User: The target is a thioredoxin family protein from the Bacteroidota/Chlorobiota group: MKRLSFYFYPIFFAIILSQIFYGCSAPKKIAVKVNEHMEVGWTPRTIFQSPSYASWFDTAYSNYEPEFEYIENLKVMQENVEIIVVYATWCSDSKREMPRFFKIMDEIKFPPDRITLIAVDRTMKIPEGIKDEYGITNVPTFIIKYKDMEIGRIIENPKETIEHDLYEYLSPFFPSN

The starting design is a 65-residue helical minibinder: MTEEEKERYQDIMIELFFEWLESQGLDPSKMSSLEKREWYKKLFMGDYPEEKEEVFAEAFRRLAE

What is the site like?

Model: It spans a target strand region, including Tyr146 and Met149 to Arg153, and a helical stretch bearing Tyr169, Pro172 and Phe173. Nearby loops supply Glu79, Lys147, Phe174 and Pro175. Structures and outcomes alike come from computational prediction, with nothing measured in a lab. The starting design, which has no reliable placement on the target, is the first incumbent, the design each mutation is built on and compared with.

User: What does F44L do in the binder's second helix?

Model: It is expected to reduce affinity. A smaller aliphatic side chain replaces the ring, but neither design docks convincingly, so contacts cannot explain the loss.

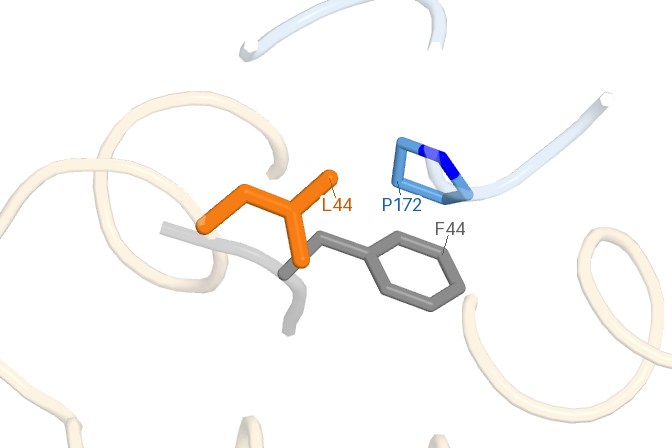
F44L beside target Pro172, with the old side chain gray, the new one orange and target residues blue. Only one of the repeated predictions is pictured each time, with dashes for its possible hydrogen bonds; the text follows the consensus of the predictions, so the two can differ.

User: And D11P, in the first helix?

Model: This mutation is predicted to be damaging. The placement stays uncertain, though proline lacks a backbone amide hydrogen and may disrupt the helix.

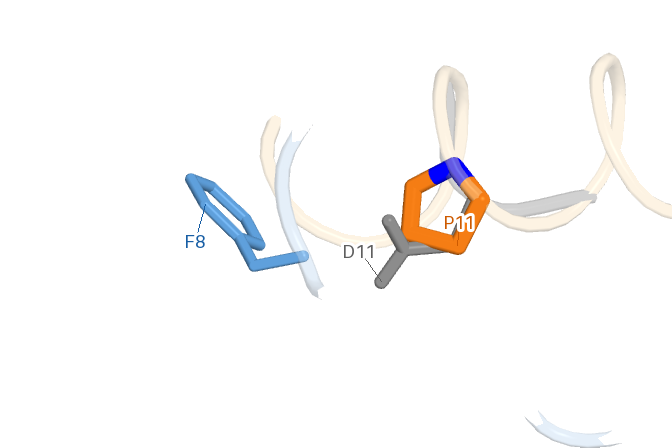
D11P with target Phe8, the old binder laid onto the new pose.

User: What about Y9F, in the same helix?

Model: Lower affinity is expected. Only the hydroxyl is removed, which hints that it is useful, but there is no trustworthy pose to show how.

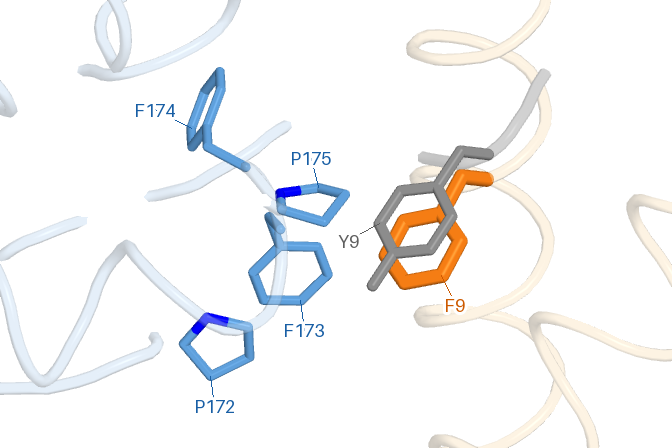
Y9F with target Pro172, Phe173, Phe174 and Pro175.

User: How does Y9L compare?

Model: It too is predicted to be damaging. Leucine gives up both ring and hydroxyl, and the binder still finds no definite position. The starting design remains the incumbent.

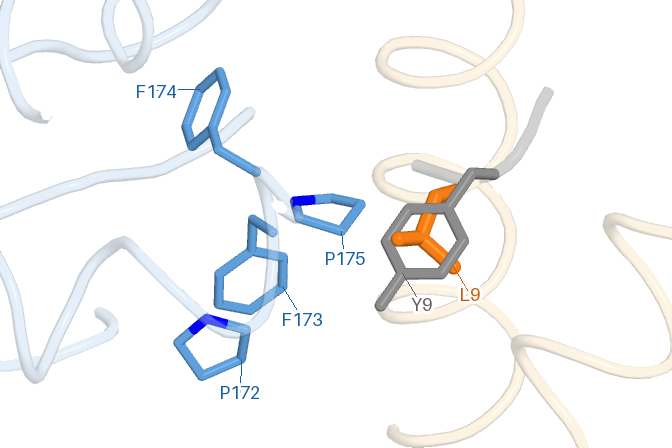
Y9L beside target residues Pro172 to Pro175.

User: What happens with Q10R, one position along?

Model: Q10R is expected to enhance affinity, and this design becomes the incumbent. A credible pose now appears, with binder Arg10 lying against target Glu79, Tyr146, Phe173 and Phe174 and hydrogen bonding to Tyr146. Arginine's long chain and flat, positive tip plausibly suit an aromatic patch with an acidic edge.

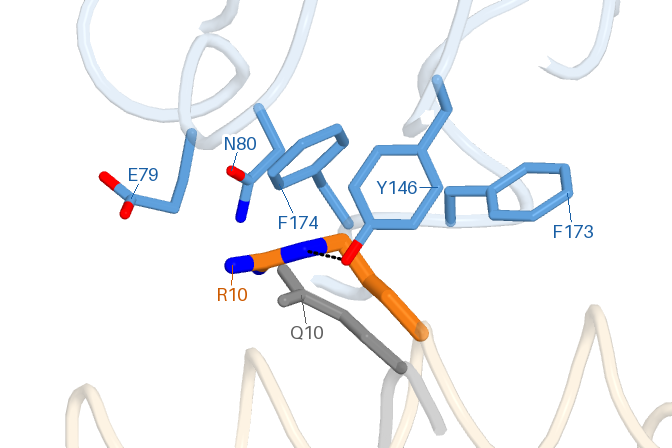
Q10R among target Glu79, Asn80, Tyr146, Phe173 and Phe174.

User: With that incumbent, what does Y9I do?

Model: It is predicted to be severely damaging. Binder Tyr9 hydrogen bonds to the backbone of target Pro172 and rests on Phe173 and Pro175, whereas with isoleucine the pose becomes unreliable. Phenylalanine, leucine and isoleucine all lack the hydroxyl, suggesting that this position needs a polar tip as well as a packing surface.

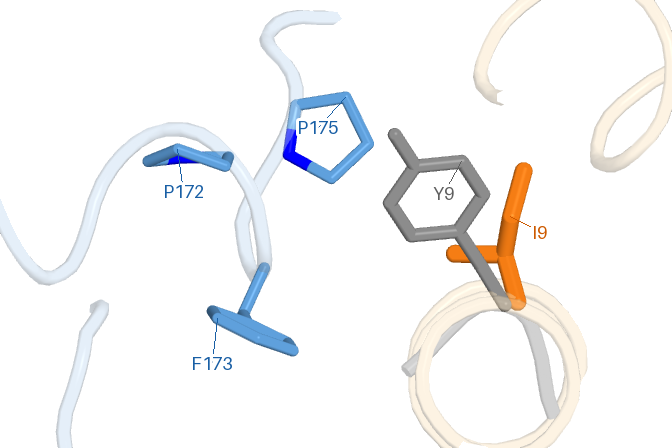
Y9I with target Pro172, Phe173 and Pro175.

User: What about the charge reversal E7R, also in the first helix?

Model: The swap is predicted to be tolerated, with no real gain, so the incumbent stays. Binder Glu7 sits near the like-charged target Glu79, but hydrogen bonds to Asn80 and forms a salt bridge with Lys147. Arg7 trades these for packing and a salt bridge with Glu79. Binder Arg10 also switches from packing to a salt bridge with Glu79, while binder Glu3 comes unfavorably close to it. The gains and losses seem to cancel.

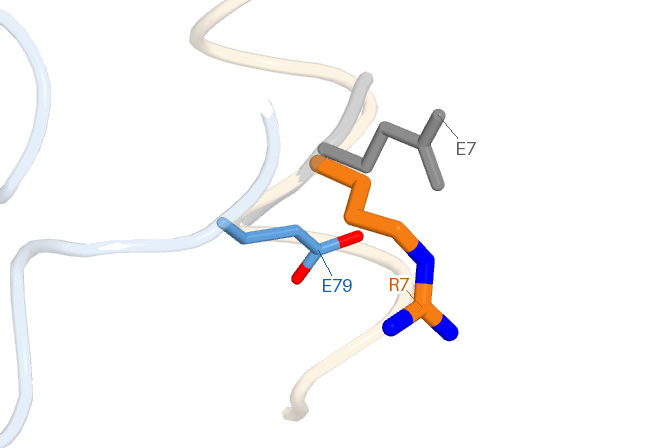
E7R with target Glu79, the old binder laid onto the new pose.

User: And F60E, in the third helix?

Model: Affinity is expected to fall. Binder Phe60 leans on target Pro175, while glutamate makes no lasting contact. The hydrogen bonds from binder Glu7 to target Asn80 and binder Tyr9 to target Pro172 also disappear, so the ring may help position the first helix.

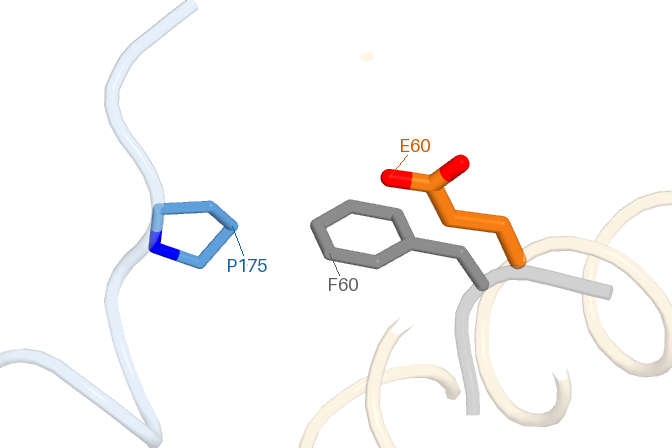
F60E beside target Pro175.

User: What does I14L do in the first helix?

Model: It is expected to enhance affinity greatly, giving a new incumbent. Both side chains contact target Met149 and Phe173, but the binder shifts. Its Phe18 now reaches Met149, and its Ser33 meets target Tyr134 and hydrogen bonds to Glu150, while binder Glu7 leaves target Glu79, Asn80 and Lys147. Leucine branches farther from the backbone than isoleucine, which may let the helices settle better against the strands.

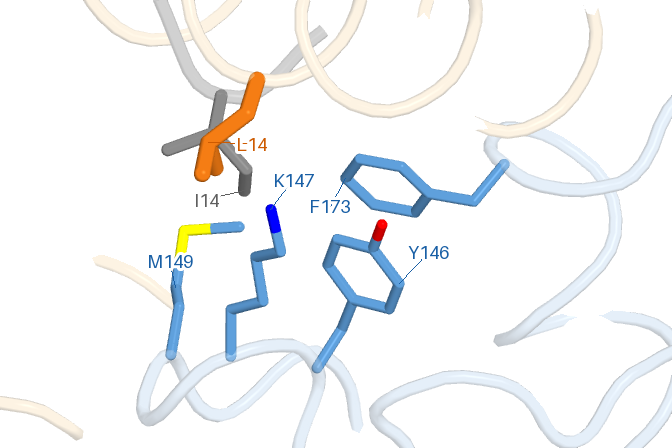
I14L with target Tyr146, Lys147, Met149 and Phe173.

User: What about L14K at that position?

Model: Here the mutation is predicted to be highly damaging. The contacts of binder Leu14 with target Met149 and Phe173 give way to an uncertain pose, probably because a charged amine is costly to bury against nonpolar side chains.

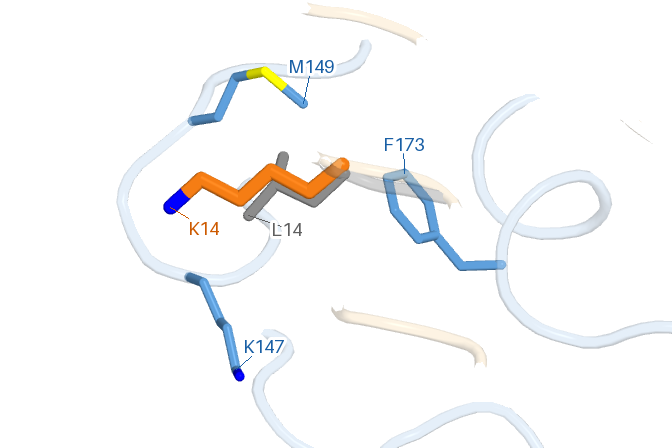
L14K with target Lys147, Met149 and Phe173, the variant laid onto the earlier design's pose.

User: How does R37A fare, in the second helix?

Model: It is predicted to be strongly advantageous, and the design takes over as incumbent. Binder Arg37 lies along target Glu150 to Arg153, forming a salt bridge with Glu150 but bringing its charge close to Arg153. Ala37 touches only Glu150 and Ile151. Binder Leu34 now reaches Arg153, though binder Tyr40 loses target Met149. Relief from repulsion and crowding apparently outweighs the lost salt bridge.

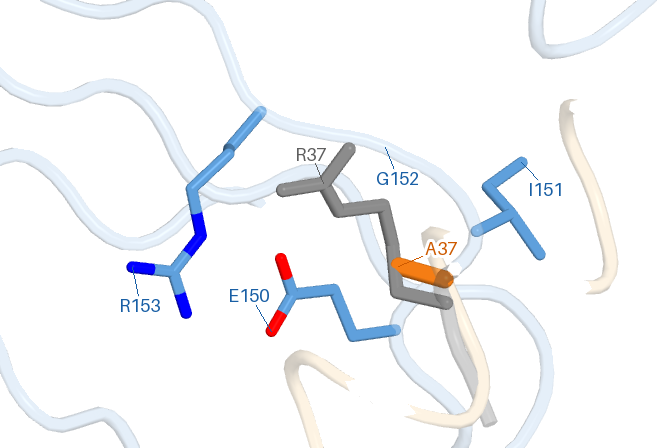
R37A against target Glu150, Ile151, Gly152 and Arg153.

User: And L14Y?

Model: It is predicted to be tolerated, leaving affinity about level. In the incumbent, binder Leu14 touches target Lys147, Met149 and Phe173. Tyrosine keeps these and adds Tyr146, so there seems to be room for a ring but no reward for it. Leucine stays.

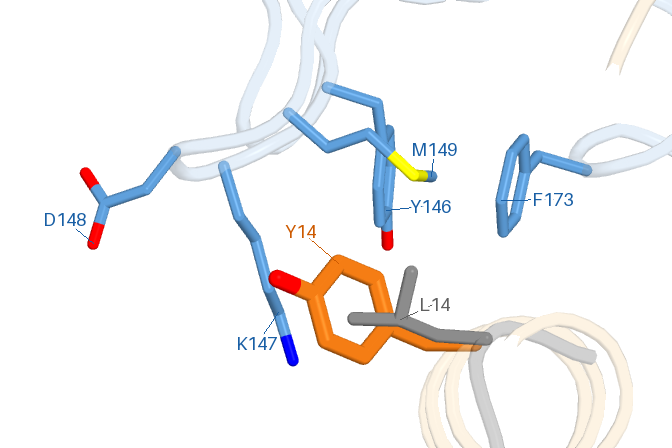
L14Y with target Tyr146, Lys147, Asp148, Met149 and Phe173.

User: What does R10M do?

Model: R10M is expected to reduce affinity. Methionine still touches target Glu79, Tyr146 and Phe174, but loses Phe173 and the hydrogen bond to Tyr146. Elsewhere, binder Met1 reaches target Pro175 and binder Glu3 approaches the like-charged Glu79. Since glutamine also fares worse here, arginine's combination of reach, charge and hydrogen bonding probably matters.

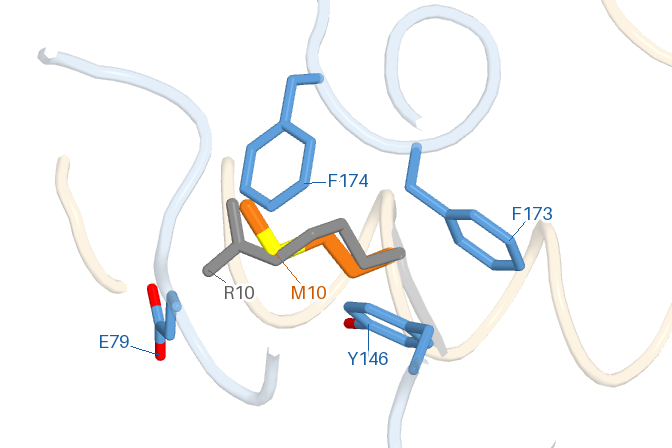
R10M among target Glu79, Tyr146, Phe173 and Phe174.

User: What about R61K, in the third helix?

Model: No appreciable change in affinity is expected, and the incumbent stays. Neither side chain makes a persistent target contact, and the positive charge is preserved.

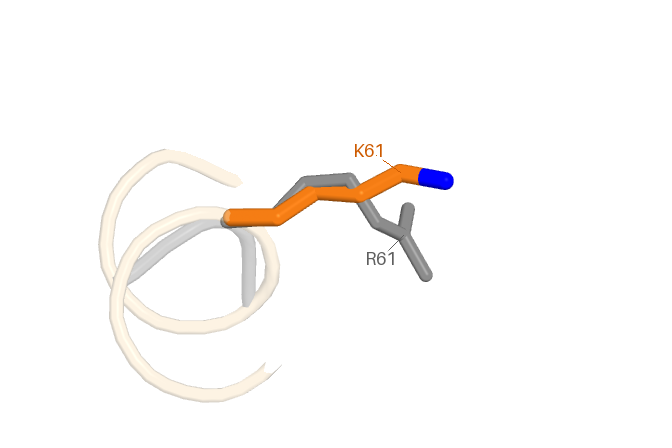
R61K, with no target residue close enough to be drawn.

User: And F44V, in the second helix?

Model: It is expected to reduce affinity sharply. Valine still touches target Pro172, as phenylalanine does, and binder Lys36 loses target Met149. Those changes hardly account for so large a drop. As leucine also fares poorly here, the broad ring may be needed to cover Pro172 or support the binder's fold.

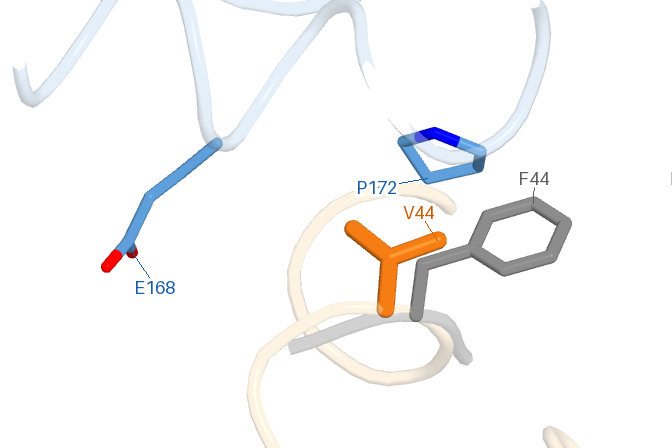
F44V with target Glu168 and Pro172.

User: Which design is best overall?

Model: The one carrying Q10R, I14L and R37A, which has a confidently modelled interface and is expected to bind far better than the start: MTEEEKERYRDIMLELFFEWLESQGLDPSKMSSLEKAEWYKKLFMGDYPEEKEEVFAEAFRRLAE

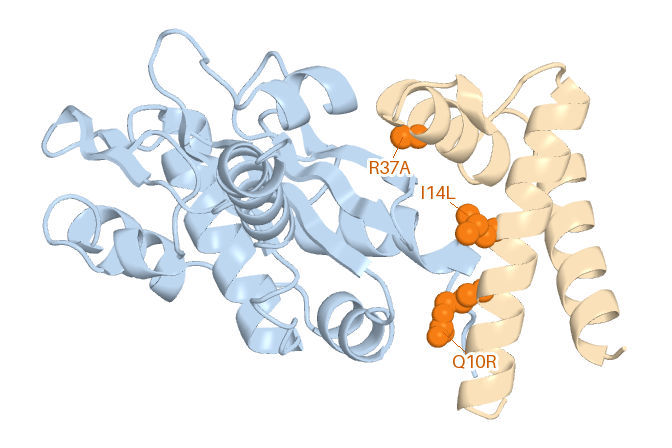
The final complex, target pale blue and binder pale orange, with side chains that differ from the start as orange spheres.

User: What does this target want from a binder?

Model: The predictions favor nonpolar coverage of target Met149, Pro172 and Phe173, with hydrogen bonds around it. On the binder, that means tyrosine at 9 for the Pro172 backbone, arginine at 10 for the Tyr146 patch, leucine or tyrosine at 14, and phenylalanine at 44. At 37, small, neutral alanine is preferred opposite the strand. Binder Met13, Phe17, Phe18 and Tyr40 extend the packing, though their contributions are untested, while positions 7 and 61 accept the swaps tried.

The predictions argue against replacing Tyr9, shortening or neutralizing Arg10, putting lysine at 14 or crowding target Arg153 with another arginine. They also disfavor proline at binder position 11, smaller aliphatic side chains at 44 and glutamate at 60.